Client: My target is a ferritin-like domain-containing protein from a Candidatus Fermentithermobacillaceae bacterium.

Target: MDYTFNEYVEGIRRAIEDECSTSAFYRRLAAMVPGTLCGDIFARAAADEYRHAQMLAALLSHPTPYRTAEASSAAMAICPEDIMRAIDGEFGAICEYAELAAMAPTPRARSVLLSILGDEYGHVRMFILLQETGLCGK

Starting minibinder, 79 residues: MEDAIRLLVQKYQNPPPDYKEVKKIVDEIQYFMSNSKGKSGKRPIRKLMYKRFKEKLKKDLEDAIETLPPSHFRRRRDE

Modelled complex:
Amino acid sequence: MDYTFNEYVEGIRRAIEDECSTSAFYRRLAAMVPGTLCGDIFARAAADEYRHAQMLAALLSHPTPYRTAEASSAAMAICPEDIMRAIDGEFGAICEYAELAAMAPTPRARSVLLSILGDEYGHVRMFILLQETGLCGK
Amino acid sequence: MEDAIRLLVQKYQNPPPDYKEVKKIVDEIQYFMSNSKGKSGKRPIRKLMYKRFKEKLKKDLEDAIETLPPSHFRRRRDE
């Protein structure tokens, strides 16, 4: 049995679950500040995370799981702890995709993983902008 | 300042950096993990990346401010 290939497949499965969970988290954040630029930023990030789950599931020829966001009431702001949690999660994802790219069995799989990593890089810089400017509330 | 933030939001919503830039990040992460086998080496990398992103944001904000004309934020109401 190829030890590296099994580790790769398990890593992709874990990444699919993480993308779905993160998508639901970002949808919840967007729902807390509806109709705002901050809310639109998190709604777009949620869609990106779900698209990543679809891309990863396609690598394994598996159906994409779906996770419904928890209901939340509209609020005036997103708290700094949630923004920092989002930043930390995106950095974790960047590291995981770098590891997965090193284990990818084909150049095509590696290209998909690097594309996703690039999107996570874009999310990190956007969320740090939100953190430093206070755009999501007081 | 508000106009500069809006410019950065639009810039940051564009597609991520090209794959050459992403590959440099990946190479650094993979190298660090290879030399930290059996340890959680991800925490030092996260601190470094966070610092670099904040430094880049500061520079991007300064650049955005310098590109805005001083009269950009004035509106005509005398017509």

Where does it sit?

Consultant: Against a largely helical surface, where the target's F91, Y121, I128 and L129 lie among charged residues such as D88, R125 and E132. All structures and binding outcomes here are computed, not measured. Each candidate is compared with the reference, the best binder so far.

Client: What's your verdict on L57→K: help, hindrance or neither?

Consultant: A large predicted hindrance. L57, in the binder's third helix, rests against the target's I128, L129 and E132. With lysine, no reliable bound arrangement emerges, probably because a charge suits that greasy patch poorly.

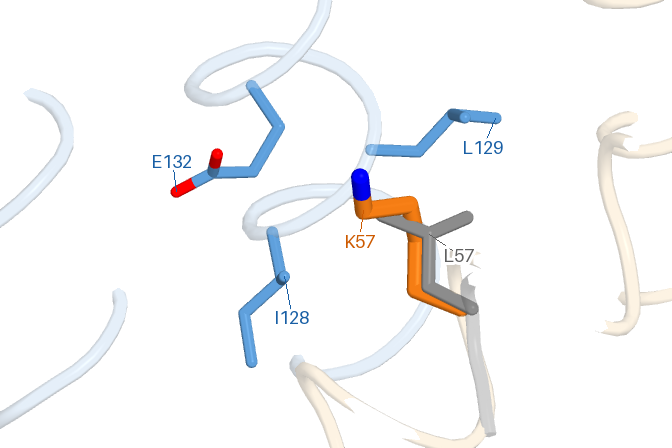
L57→K near target I128, L129 and E132, with the old side chain gray, the new orange and target residues blue. Each close-up shows one of several predicted models, with close polar atoms joined by dashes; the text counts only contacts that most of the models share.

Client: Suppose R46→K were present. Would the binder be poorer?

Consultant: No, it is predicted to be better, and becomes the reference. Arginine in helix 3 just leans on the target's F91. Lysine keeps that, touches G92, and forms a salt bridge and a hydrogen bond with D88, the latter to its backbone. The shorter side chain seems to place its charge better.

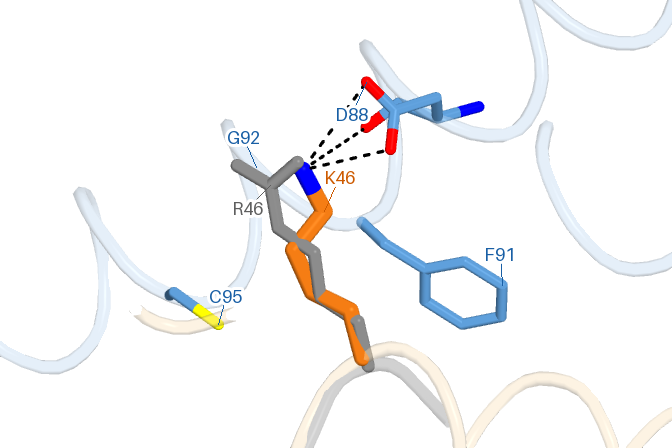
R46→K with target D88, F91, G92 and C95.

Client: E21→P: good idea or bad?

Consultant: Bad; predicted binding drops. E21 only grazes the target's Y121, and proline makes no lasting contact. The binder's Q30 and K46 also lose hydrogen bonds, so proline may distort helix 2 and shift the fit.

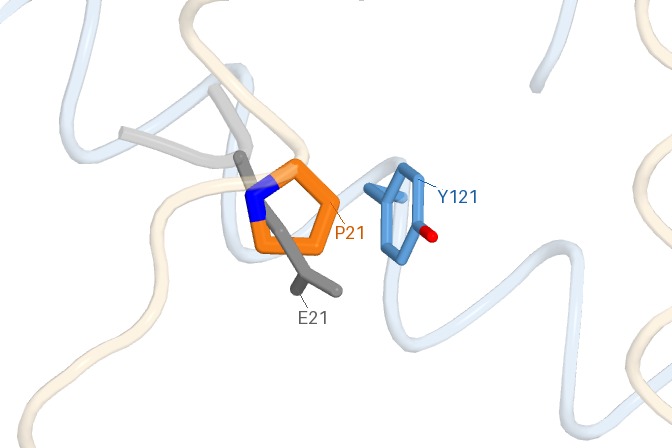
E21→P beside target Y121.

Client: Is Q13→Y with M49→L an upgrade or a downgrade?

Consultant: A sideways move in the predictions, so neither is kept. In helix 1, tyrosine retains glutamine's contact with the target's M126 and adds I41 and R44. In helix 3, leucine meets the target's F91 as methionine does. The extra contact brings no evident benefit.

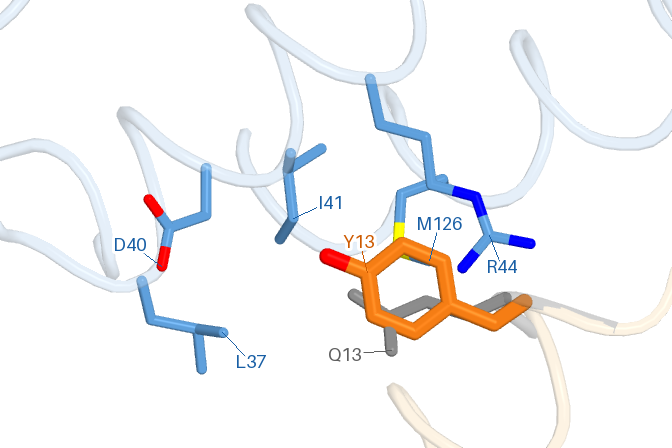
Q13→Y near target I41, R44 and M126.

Client: Label Q13→E as gain, loss or neutral.

Consultant: Neutral, as modelled. Glutamate still touches the target's M126 and adds a salt bridge to R44. That pairing may barely repay the cost of shedding water.

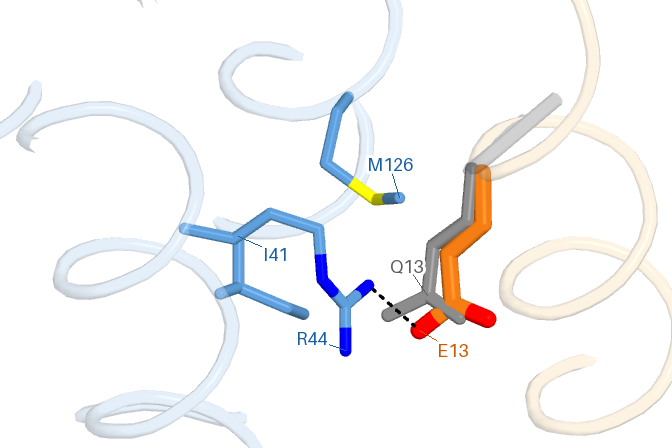
Q13→E with target I41, R44 and M126.

Client: Does I5→V disrupt association?

Consultant: Yes, predicted association weakens. Both residues touch the target's T133 from helix 1, while the binder's Y50 loses contact with the target's Q131. Smaller valine may fit less snugly, but the contacts don't settle it.

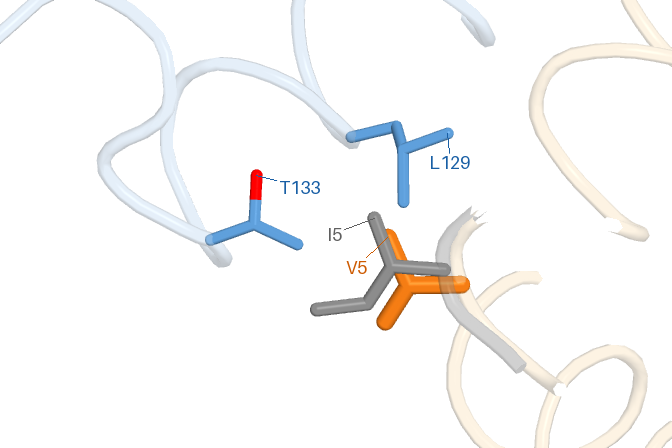
I5→V near target L129 and T133.

Client: Does Y50→K help or hinder?

Consultant: It hinders greatly, by prediction. This helix 3 tyrosine covers the target's M84, I87, F91 and I128 and hydrogen-bonds to Q131. Lysine keeps only F91 and pairs with the target's D88, which the binder's K46 loses. It apparently sacrifices broad nonpolar packing just to take over an existing salt bridge.

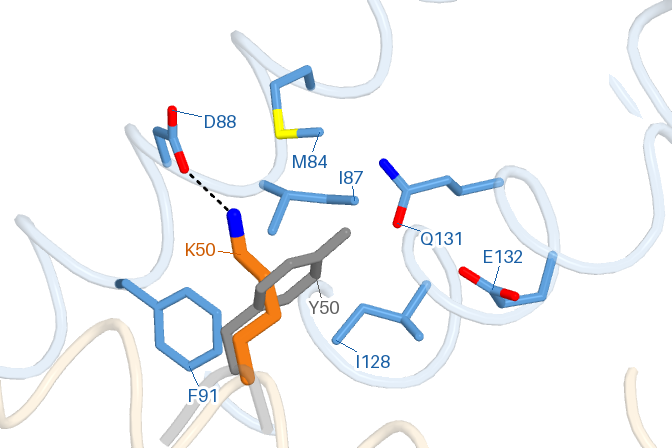
Y50→K among target M84, I87, D88, F91 and I128.

Client: Would I29→V make a poorer binder?

Consultant: No, it should be about as good, and the reference stays. Isoleucine in helix 2 touches the target's I94, C95 and A98. Valine gives up I94, seemingly a dispensable contact.

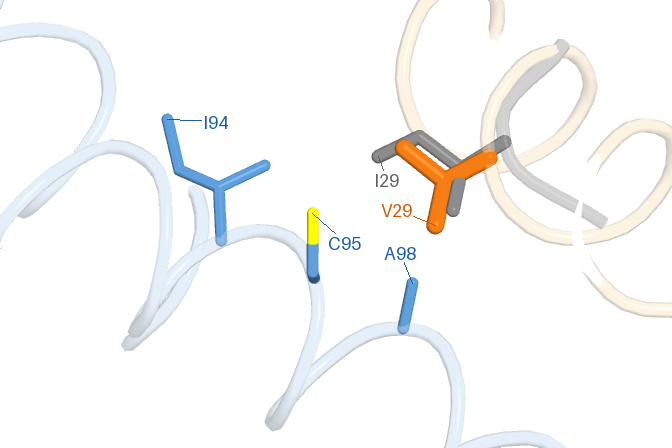
I29→V with target I94, C95 and A98.

Client: Y12→K with I25→M: good idea or bad?

Consultant: Bad; computed affinity falls sharply. Y12 in helix 1 lies over the target's R125, M126 and L129, whereas lysine turns to G122 and a salt bridge with D48. Methionine in helix 2 keeps the target's Y121 and adds I94. I suspect the lost ring, but the mutations aren't separated.

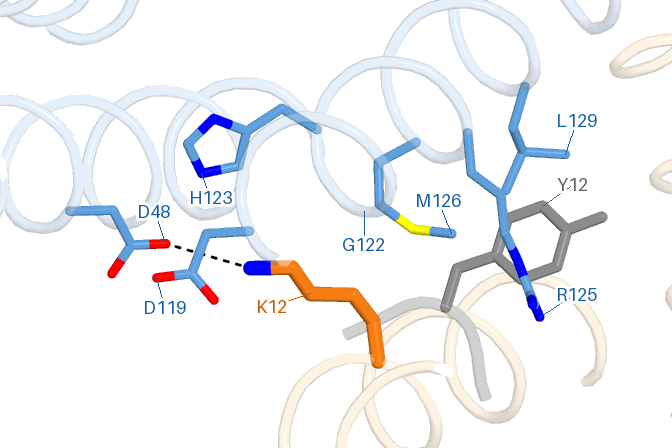
Y12→K near target D48, G122, R125, M126 and L129.

Client: Is K11→A an upgrade or a downgrade?

Consultant: Neither, in the predictions. Both residues only brush the target's R125 from helix 1, so there is probably little to lose.

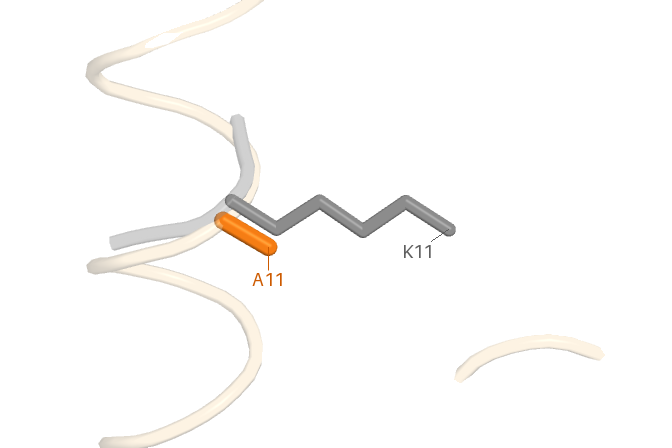
K11→A, with no target residue close enough to draw.

Client: Gain, loss or neutral for P16→N with F53→Y?

Consultant: A large predicted loss. Neither residue at loop position 16 holds steady contact. F53 in helix 3 nestles among the target's F91, Y121, V124, R125 and I128. Tyrosine loses R125, and the binder's K46 loses its hydrogen bond to the target's D88. The hydroxyl may fit badly, or the loop may need proline's stiffness.

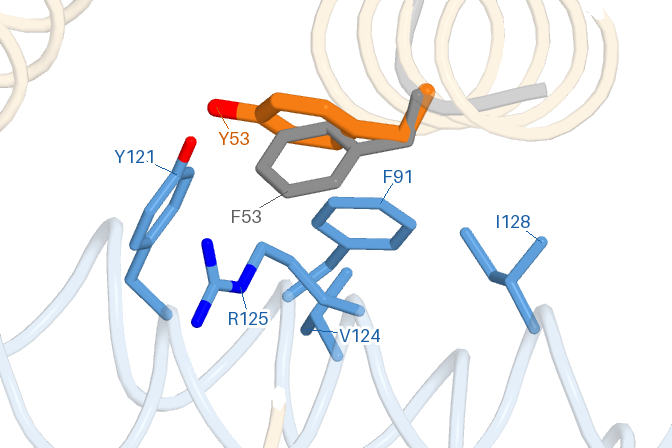
F53→Y among target F91, Y121, V124, R125 and I128.

Client: Does K20→E with M49→L disrupt association?

Consultant: No, modelled association is about the same, and neither is carried forward. Position 20 in helix 2 has no consistent target contact with either charge, and leucine again stands in for methionine on the target's F91.

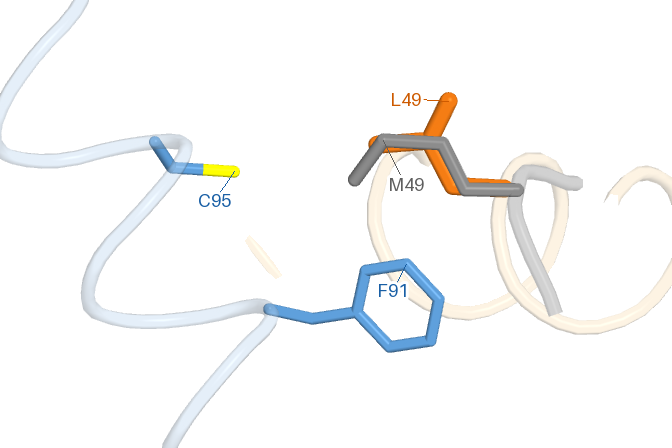
M49→L near target F91 and C95.

Client: Your verdict on V22→I with F53→W?

Consultant: A major hindrance is predicted. Valine in helix 2 skims the target's L117 and G118; isoleucine settles against L114 and G118. Tryptophan hydrogen-bonds to the target's Y121 but loses F91, V124 and R125. It may be too bulky, though either mutation could contribute.

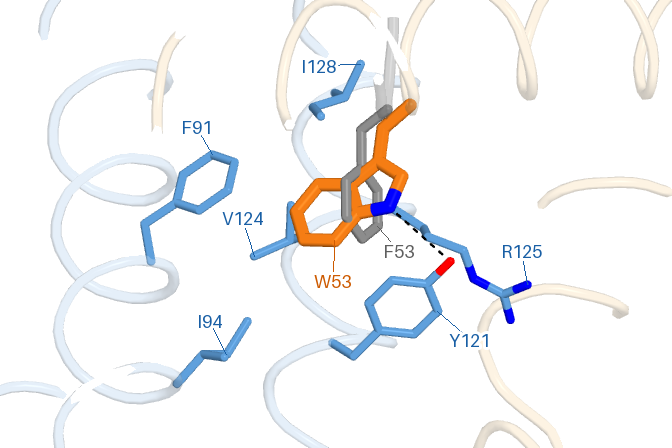
F53→W near target F91, Y121, V124, R125 and I128.

Client: Suppose Y12→W and P16→N were present. A poorer binder?

Consultant: Yes, much poorer, as computed. Tryptophan keeps tyrosine's target partners, R125, M126 and L129, and position 16 still has no stable partner. However, the binder's L8 and V9 leave L129, and its Q13 leaves M126. The larger ring could displace helix 1, but P16→N appears in another large loss too, so the cause is uncertain.

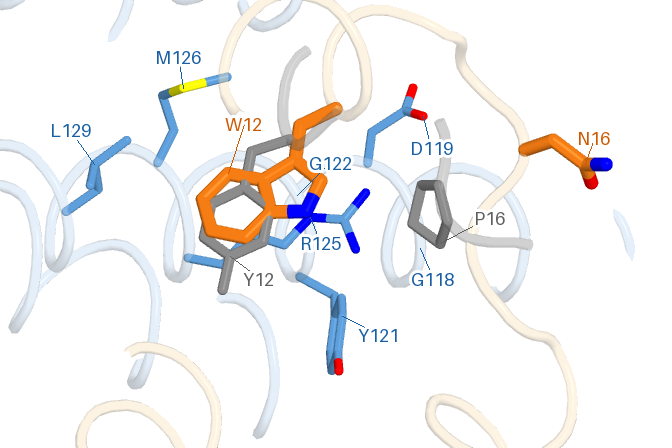
Y12→W and P16→N near target G118, D119, R125, M126 and L129.

Client: P15→N with M49→L: good idea or bad?

Consultant: Good; predicted affinity rises, and this becomes the reference. The loop proline hardly reaches the target's R125, while asparagine forms a backbone hydrogen bond with it. Leucine keeps the target's F91. Since both earlier pairings with M49→L are neutral, asparagine is the likelier cause, perhaps by freeing the loop, though it never appears alone.

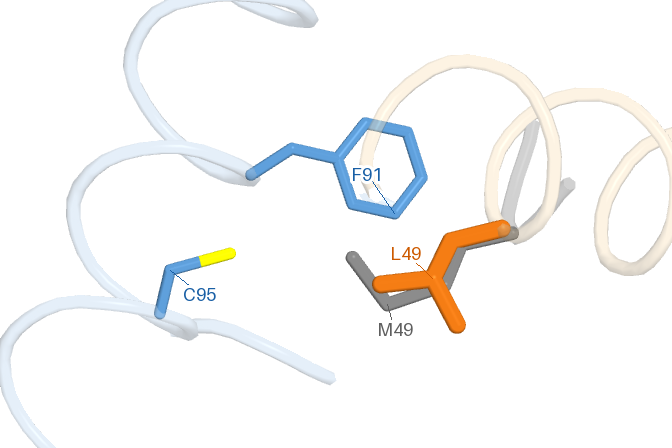
M49→L beside target F91 and C95.

Client: Is M33→F an upgrade or a downgrade?

Consultant: A sideways move, as modelled, so it isn't kept. Both residues lean on the target's E99 from helix 2, and the binder's E21 gains a hydrogen bond to the target's Y121. The ring apparently finds no extra nonpolar surface.

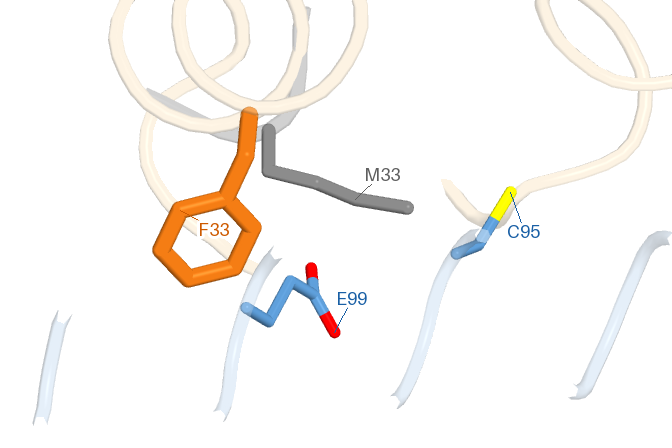
M33→F near target C95 and E99.

Client: How would you label L8→D with P17→T?

Consultant: A large predicted loss. In helix 1, aspartate trades leucine's contact with the target's L129 for a salt bridge to R125. In the loop, threonine abandons proline's packing against the target's Y121 and R125, only skirting G118 and D119. The binder's V9 and Y12 also leave L129. Lost packing probably outweighs the new charge pairing, though the blame can't be divided.

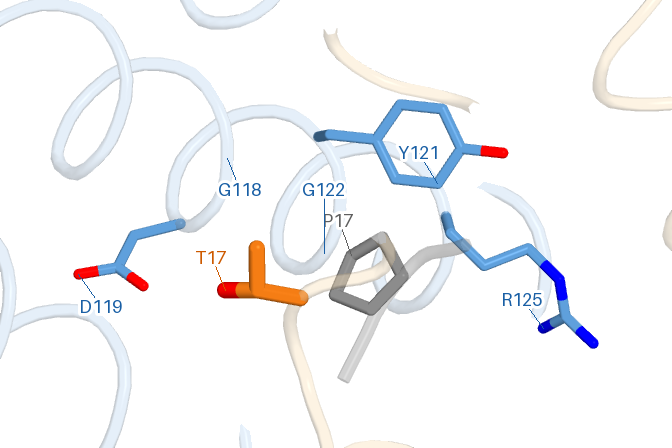
P17→T near target G118, D119, Y121 and R125.

Client: Which design comes out best?

Consultant: The one carrying P15→N, R46→K and M49→L. It is predicted to bind far better than the start, with a confidently modelled interface.

Final sequence: MEDAIRLLVQKYQNNPPDYKEVKKIVDEIQYFMSNSKGKSGKRPIKKLLYKRFKEKLKKDLEDAIETLPPSHFRRRRDE

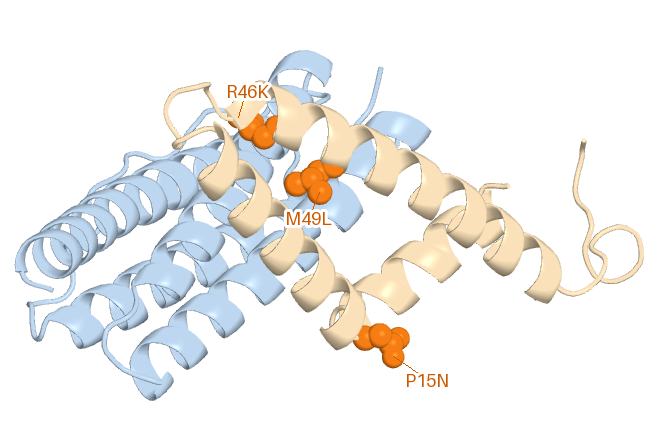
The final complex, with the target pale blue, the binder pale orange and changed side chains as orange spheres.

Client: So what does this target want?

Consultant: The predictions favor nonpolar packing from helix 3: the binder's Y50 and L57 over the target's patch spanning F91, I128 and L129, with K46 reaching D88 alongside. Isoleucine beats valine at binder position 5. On evidence from paired mutations only, they also favor keeping the binder's L8, Y12, P16, P17 and F53, and adding N15 with L49. Binder positions 11, 13, 20, 29 and 33 tolerate the substitutions tried.

Avoid trading nonpolar contacts for charges, even when a salt bridge forms, and avoid proline at binder position 21. Be wary of enlarging the binder's rings at 12 and 53.